The starting design was an antibody Fv directed at a Flavobacteriales protein annotated as a nuclear pore complex subunit.

Target: MQKLFIQGSKITPEISGDPESGQIQIIGRSIPENATGFYKPLLDWINSYKKEPNSKTQLSFHLDYLNSISQKIIYDILEQMVEVNSKSELIVLWKYDEDDEEILDEGKVFKSRFDLDFQLVEVPDN

Starting heavy (HC) and light (LC) chains: VH: EVQLVQSGAEVKKPGDSLKISCKGSGYTFTSYDMGWVRQKPGKGLEWMGIIFVEQNVIRYSPSSLGQVSISVDKSISTAYLQWSSLKASDTAMYYCARDITGDPNARVAAVYLYWGQGTLVTVSS VL: QSVLTQPPSVSAAPGQKVTISCSGSNSNPDRLVFSWYQQLPETAPKLLIYENNKRPSGIPDRFSGSKSGTSATLGITGLQTGDEADYYCGTVKLYRTRLVFGTGTKVTVL

Backbone model:
Amino acid sequence: MQKLFIQGSKITPEISGDPESGQIQIIGRSIPENATGFYKPLLDWINSYKKEPNSKTQLSFHLDYLNSISQKIIYDILEQMVEVNSKSELIVLWKYDEDDEEILDEGKVFKSRFDLDFQLVEVPDN
Amino acid sequence: EVQLVQSGAEVKKPGDSLKISCKGSGYTFTSYDMGWVRQKPGKGLEWMGIIFVEQNVIRYSPSSLGQVSISVDKSISTAYLQWSSLKASDTAMYYCARDITGDPNARVAAVYLYWGQGTLVTVSS
Amino acid sequence: QSVLTQPPSVSAAPGQKVTISCSGSNSNPDRLVFSWYQQLPETAPKLLIYENNKRPSGIPDRFSGSKSGTSATLGITGLQTGDEADYYCGTVKLYRTRLVFGTGTKVTVL
Repeated sequence: MQKLFIQGSKITPEISGDPESGQIQIIGRSIPENATGFYKPLLDWINSYKKEPNSKTQLSFHLDYLNSISQKIIYDILEQMVEVNSKSELIVLWKYDEDDEEILDEGKVFKSRFDLDFQLVEVPDN
Repeated sequence: EVQLVQSGAEVKKPGDSLKISCKGSGYTFTSYDMGWVRQKPGKGLEWMGIIFVEQNVIRYSPSSLGQVSISVDKSISTAYLQWSSLKASDTAMYYCARDITGDPNARVAAVYLYWGQGTLVTVSS
Repeated sequence: QSVLTQPPSVSAAPGQKVTISCSGSNSNPDRLVFSWYQQLPETAPKLLIYENNKRPSGIPDRFSGSKSGTSATLGITGLQTGDEADYYCGTVKLYRTRLVFGTGTKVTVL
């Protein structure tokens, strides 16, 4: 299974997935015009990854904005990651910048929805 | 020629509402993001926030969030900064500034090539 | 909240070179991008340097920028009386929105 890399832009996050390390990262802003099309490579990659996941997986989000359709896509991602959690260790990191209450509050909603090891992590603003 | 023309100076009292404007011309208004920067008397520059004009998405600095509202009216190529209740500490020069690039694939935002002339807001009792 | 520290002032004679440092970011240096702005008295800021070392059109090459790790430097050669101004560094991170300005440096031409 190959590594995933999607270069970010002003309106779409940078996405990386490494099946050998179990590291999956989503960083930046998520306001794509076509969210379904943008996220399809990641969802397809996760669908393959979850069949034989790494013994330890870390899924991290570090977003400074996401629109409503991106929120729905994140729910879909987390639903697929429940299968990873049933097969191996999974930690979900929801990173938010210092004083970013909107991103923190969105993380709290996702955390409350899923029975996962879901950690809210403050990143110092520097 | 790209120009950002701001509304005139304001003298206000604490508790007053205020909406100041920044009209862009000489470019496609919706293709470039717009920032707001304040400078209190004798102090340095302070970034307040940005609006991604096409998407109508706003990001505030921590000190500006909940204190001021950023908006645009695309039909008249105008950005706004608005207070519902001014404080004496809001006394400052306020600048609008346009991002250097309209490229949606750029990896960096909030680099400001074009600036308005500034709007001085004085809030005193 | 991070602080980008600049010297409060620098001065030199006409024709000389000055450098202005900008430091104090704790960010990953690979994701950190610097810009520099000049503010002449009673005027709006003007962009001098973006993407660490690039000049917008109309900025003479006697203004230069560089980055080393999490620090940046603005160089001004051939100092002129018209360069007497306040200078601010600014930093953003790749794919992040927030701009942080430095504390500012007053350049005085002797």

Numbering is sequential along each chain, and residues without an HC or LC prefix are the target's. All structures and effects described are model-based predictions, untested by experiment.

HC Asp33 and CDR-H3 surrounded Lys10, while CDR-H2 lay against Arg29, Ile31 and Tyr65. CDR-L3 stretched from Gly8 and Glu14 to the acidic Asp64, Asp97 and Asp125.

## Mutant 1: HC 59 and 103

This mutant carried glycine in place of HC Arg59 and asparagine in place of HC Asp103. The arginine had formed salt bridges with Asp100 and Glu102, hydrogen-bonded to the Asp64 backbone and packed against Tyr65; the aspartate had grazed Lys10. The mutant showed reduced predicted binding. HC Gly59 made no lasting contact and HC Asn103 remained peripheral, suggesting that the lost arginine was responsible, although neither change was tested alone.

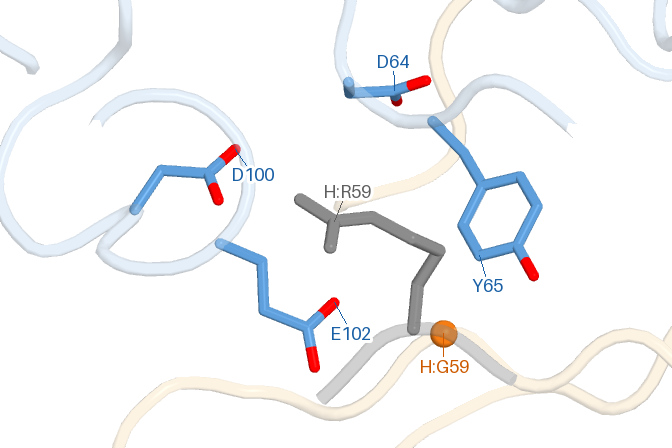
Glycine in place of HC Arg59 near Asp64, Tyr65, Asp100 and Glu102, with the old side chain gray, the new orange and target residues blue. In every panel, a dashed line is a polar contact in that particular model; a bond that most other predictions lack is treated as absent in the text.

## Mutant 2: LC 96

Lysine was introduced in place of LC Arg96, which had contacted Arg29, His62 and Asp64 and paired with Asp97. In the computational screen, this was predicted to leave binding essentially unchanged, and arginine stayed. Lysine lost His62 and Asp64 but kept the salt bridge and a backbone hydrogen bond to Arg29, so either cation apparently sufficed.

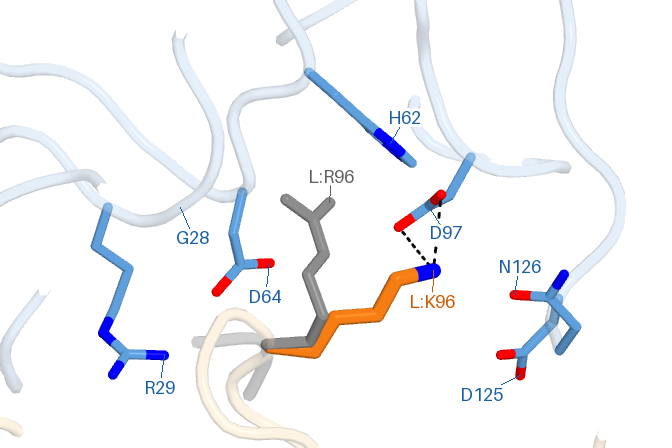
Lysine in place of LC Arg96 near Arg29, His62, Asp64 and Asp97.

## Mutant 3: HC 105

Tyrosine was put in place of HC Asn105, which had only brushed Gly8 and Ser9. Affinity was estimated to be higher, and this mutant became the baseline. The ring packed against Ser9 and Ile11, probably covering surface that asparagine could not reach. Neighboring HC Pro104, Arg107 and Ala109 also gained packing contacts.

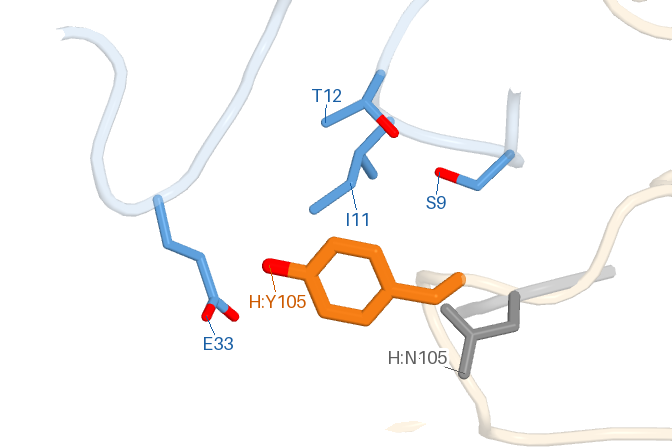
Tyrosine in place of HC Asn105 near Ser9, Ile11, Thr12 and Glu33.

## Mutant 4: HC 107

Proline was placed in CDR-H3 instead of HC Arg107, which had rested against Gln7. The likely result was no change in predicted binding, and the baseline stood. Proline merely skimmed Gly8 and Ser9, implying that the Gln7 contact contributed little.

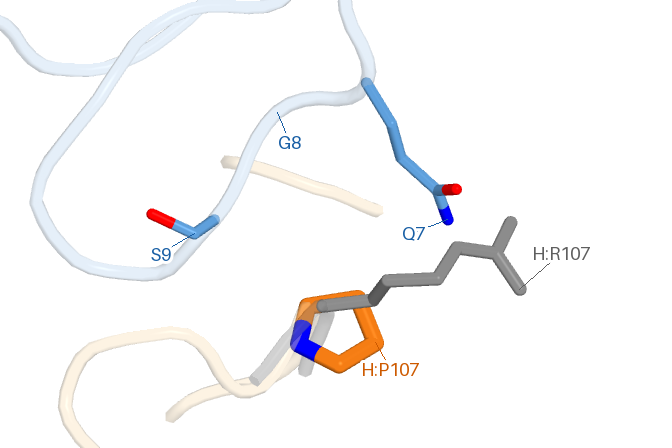
Proline in place of HC Arg107 near Gln7, Gly8 and Ser9.

## Mutant 5: HC 108

This mutant had isoleucine in place of HC Val108, a residue scarcely touching Lys10. It showed about the same modelled binding and was not retained. Isoleucine remained equally marginal, its extra carbon presumably finding nothing on the target to pack against.

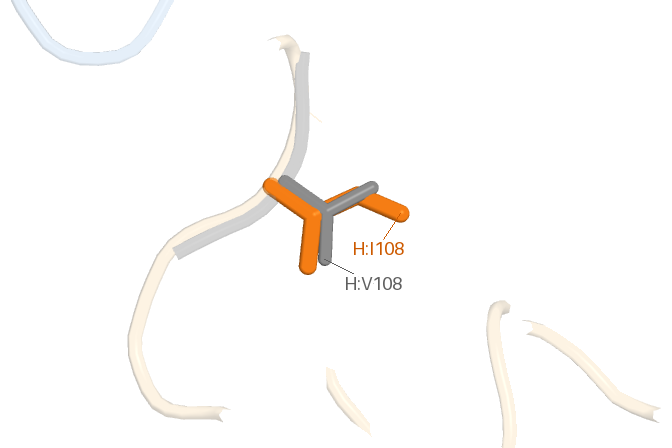
Isoleucine in place of HC Val108, with no target residue close enough to draw.

## Mutant 6: HC 52

Isoleucine was introduced in place of HC Phe52, which had packed against Arg29. The change was predicted to weaken binding. Isoleucine still reached Arg29, but HC Gln55 lost contact with Ile11. A flat aromatic ring may suit the arginine, and support nearby residues, better than a branched side chain.

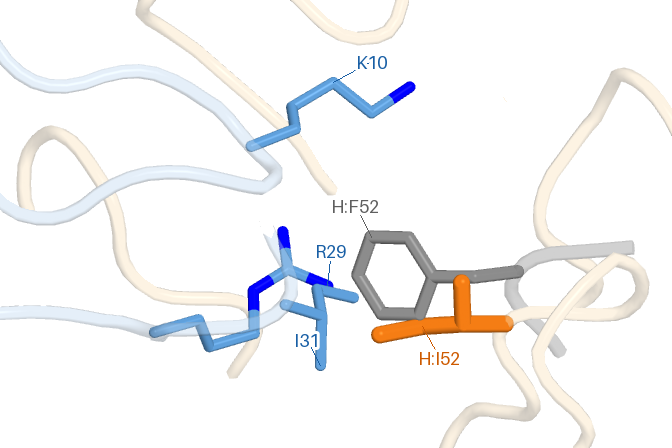
Isoleucine in place of HC Phe52 near Lys10, Arg29 and Ile31.

## Mutant 7: HC 105

Valine was put in place of HC Tyr105, whose ring had covered Ser9 and Ile11. Estimated affinity was far lower than that of the baseline. Like the original asparagine, valine only grazed Gly8 and Ser9, and HC Ala109 lost its packing against Lys10. Hydrophobicity without reach therefore seemed insufficient.

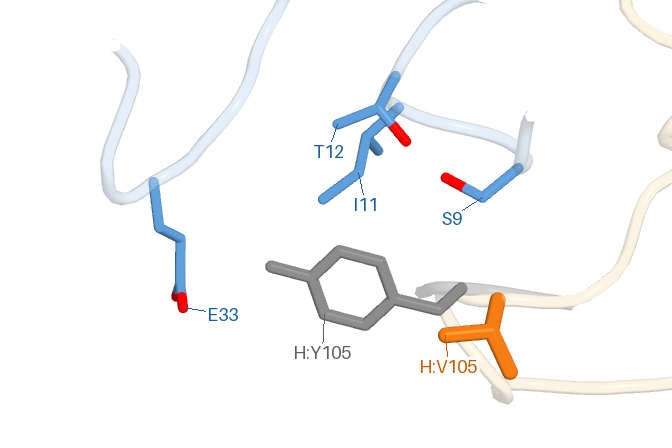
Valine in place of HC Tyr105 near Ser9, Ile11, Thr12 and Glu33.

## Mutant 8: HC 109

This mutant carried threonine in place of HC Ala109, which had packed against Lys10. The prediction was for better binding, and it became the baseline. Threonine kept that contact, while new hydrogen bonds joined HC Gln55 to Lys10 and HC Tyr105 to Glu33. Lys10 lost its bonds to HC Asp99 and Thr101, so the benefit may have come from a rearranged fit around the lysine.

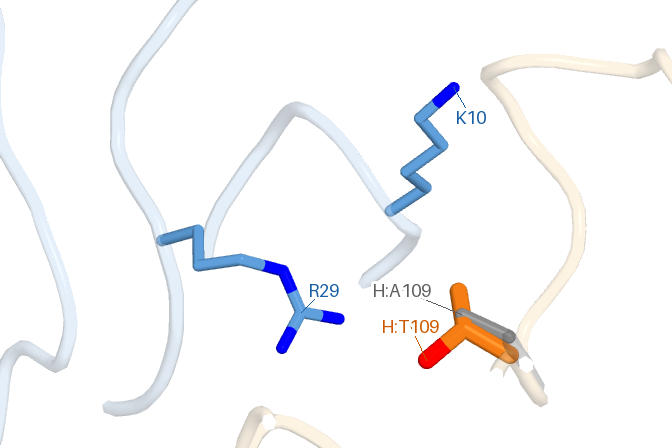
Threonine in place of HC Ala109 near Lys10 and Arg29.

## Mutant 9: HC 33 and LC 96

Glutamine in place of HC Asp33 was combined with tryptophan in place of LC Arg96. The original residues had formed salt bridges with Lys10 and Asp97, respectively. The mutant showed greatly reduced predicted binding, and its position on the target could not be modelled reliably. Removing both complementary charges was a plausible cause, as was tryptophan's bulk, but the effects could not be separated.

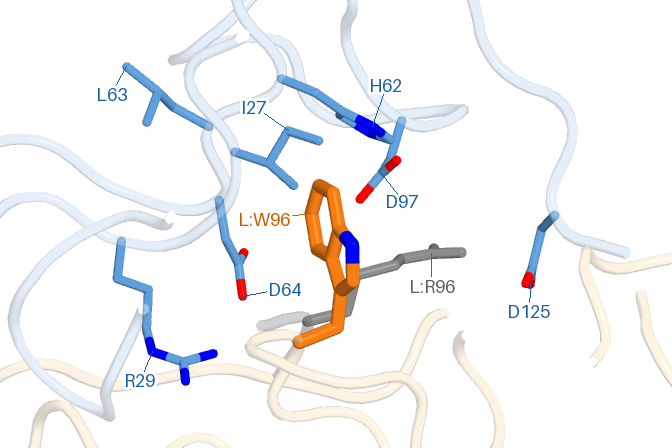
Tryptophan in place of LC Arg96, superposed on the baseline pose near Arg29, His62, Asp64 and Asp97.

## Mutant 10: HC 59

Glutamate was introduced in place of HC Arg59, which had packed against Asp64 and paired with Asp100. This was predicted to weaken binding sharply, and no dependable binding orientation emerged. A carboxylate would probably be repelled by both aspartates, consistent with the earlier setback of the glycine-containing mutant.

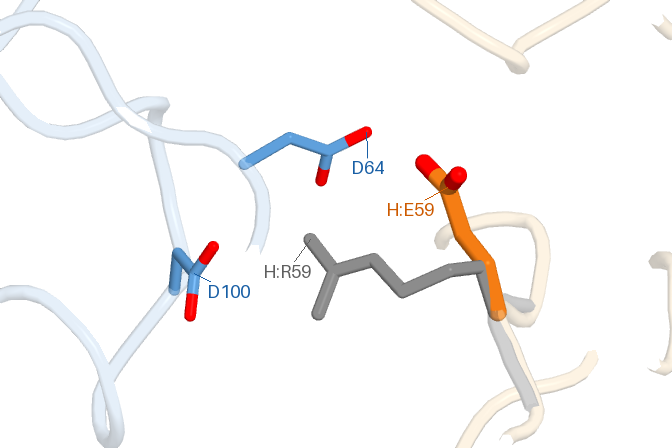
Glutamate in place of HC Arg59, superposed on the baseline pose near Asp64 and Asp100.

## Mutant 11: LC 96

Serine was put in place of LC Arg96, the salt-bridge partner of Asp97. Affinity was estimated to be below that of the baseline. Serine made only glancing contact with Arg29 and Asp64, and adjacent LC Thr97 lost a hydrogen bond to each. Since lysine had been tolerated, the position appeared to need a long, positive side chain.

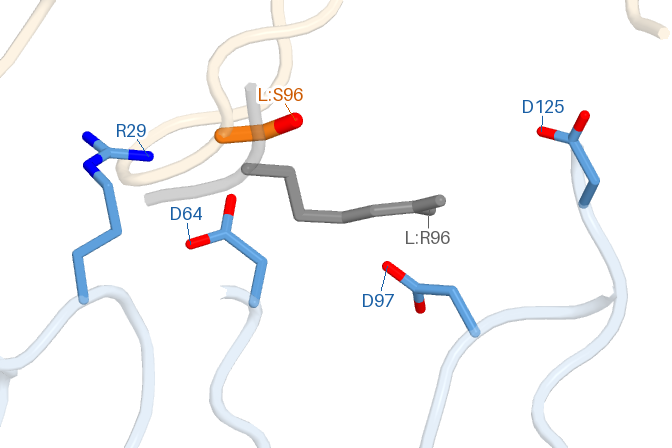
Serine in place of LC Arg96 near Arg29, Asp64, Asp97 and Asp125.

## Mutant 12: LC 32 and 96

This mutant combined isoleucine in place of LC Leu32, which had no persistent target contact, with lysine in place of LC Arg96, which had paired with Asp97. Better binding was the predicted result, and both changes entered the baseline. Lysine bridged Asp97 and Asp125, while LC Tyr95 gained a hydrogen bond to Glu14 and packing against Ile27. LC Ile32 stayed off the target. Lysine alone had been neutral in an earlier background, so the gain could not be assigned to either change.

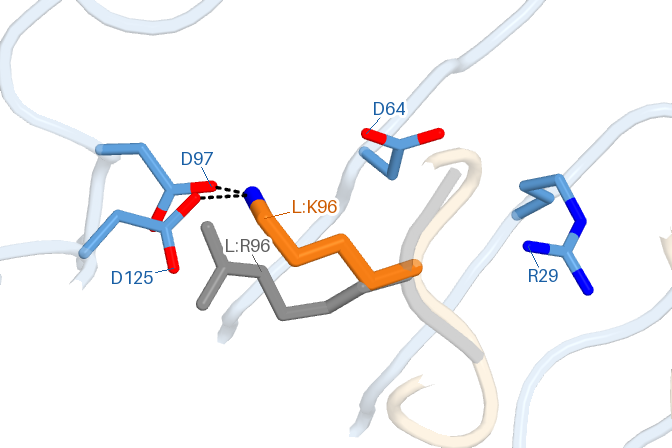
Lysine in place of LC Arg96 near Arg29, Asp64, Asp97 and Asp125.

## Mutant 13: LC 93

Tyrosine was introduced in place of LC Lys93, which had paired with Asp125 and hydrogen-bonded to Asn126. The mutant showed essentially unchanged predicted binding and was not kept. Tyrosine made no stable contact, and LC Lys96 lost its bridge to Asp97. The contacts did not explain this tolerance.

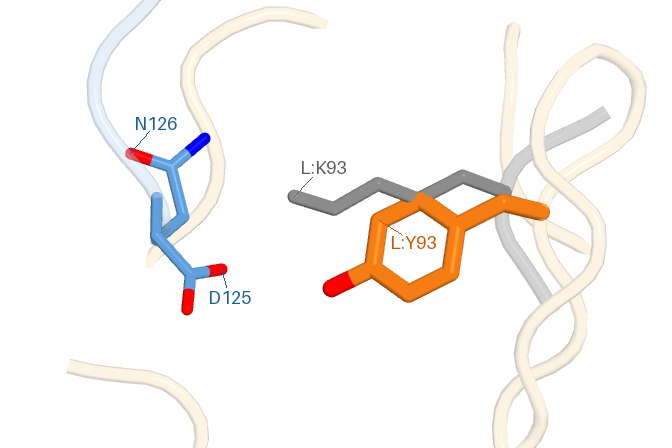
Tyrosine in place of LC Lys93 near Asp125 and Asn126.

## Mutant 14: HC 52 and LC 98

Threonine in place of HC Phe52 was combined with lysine in place of LC Arg98. The phenylalanine had packed against Lys10, Arg29 and Ile31, and the arginine had paired with Asp125. Together, the changes were predicted to weaken binding substantially. Lysine preserved the salt bridge, whereas threonine offered only a hydrogen bond to Arg29, and HC Gln55 lost its hold on Lys10 and Ile11. As with isoleucine, loss of the ring was the likelier cause, though it was not isolated here.

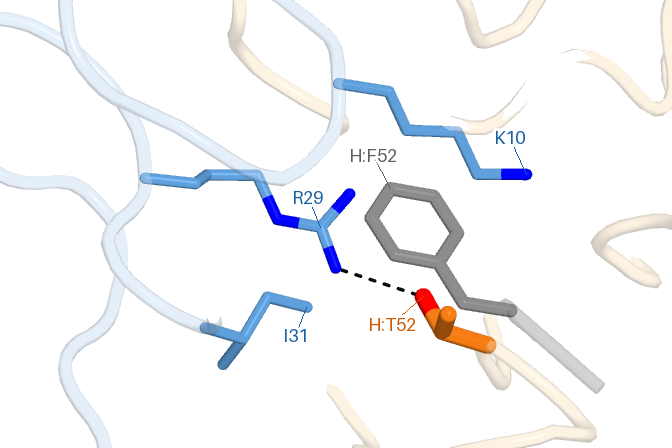
Threonine in place of HC Phe52 near Lys10, Arg29 and Ile31.

## Final design and target preferences

Mutant 12 was the best design, carrying HC Tyr105, HC Thr109, LC Ile32 and LC Lys96. Its interface was confidently modelled, and its predicted binding was far better than that of the start.

Final sequence: VH: EVQLVQSGAEVKKPGDSLKISCKGSGYTFTSYDMGWVRQKPGKGLEWMGIIFVEQNVIRYSPSSLGQVSISVDKSISTAYLQWSSLKASDTAMYYCARDITGDPYARVTAVYLYWGQGTLVTVSS VL: QSVLTQPPSVSAAPGQKVTISCSGSNSNPDRIVFSWYQQLPETAPKLLIYENNKRPSGIPDRFSGSKSGTSATLGITGLQTGDEADYYCGTVKLYKTRLVFGTGTKVTVL

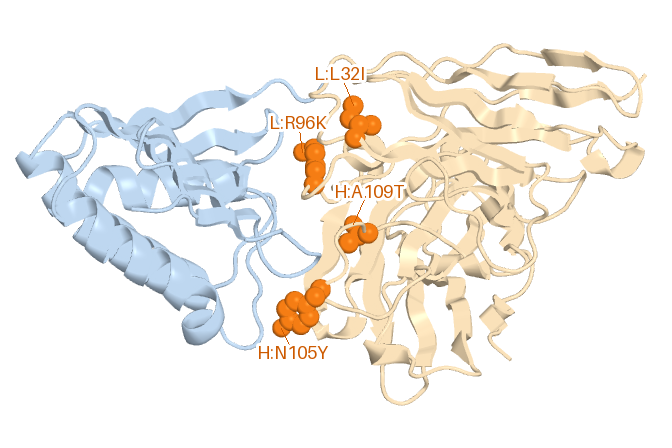
The final complex, with the target pale blue, the binder pale orange and side chains differing from the start as orange spheres.

The predictions favored aromatic packing around the target's Ser9–Ile11 loop and Arg29, with phenylalanine at HC 52 and tyrosine at HC 105. Around Lys10, they preferred threonine to alanine at HC 109, alongside the salt bridge from HC Asp33, which was never changed alone. For the acidic surface, they favored arginine at HC 59, facing Asp64 and Asp100, and lysine or arginine at LC 96, facing Asp97. The changes tried at HC 107, HC 108 and LC 93 made little difference. The models argued against replacing either aromatic ring with a smaller side chain, and against stripping or reversing the positive charges at HC 59 and LC 96.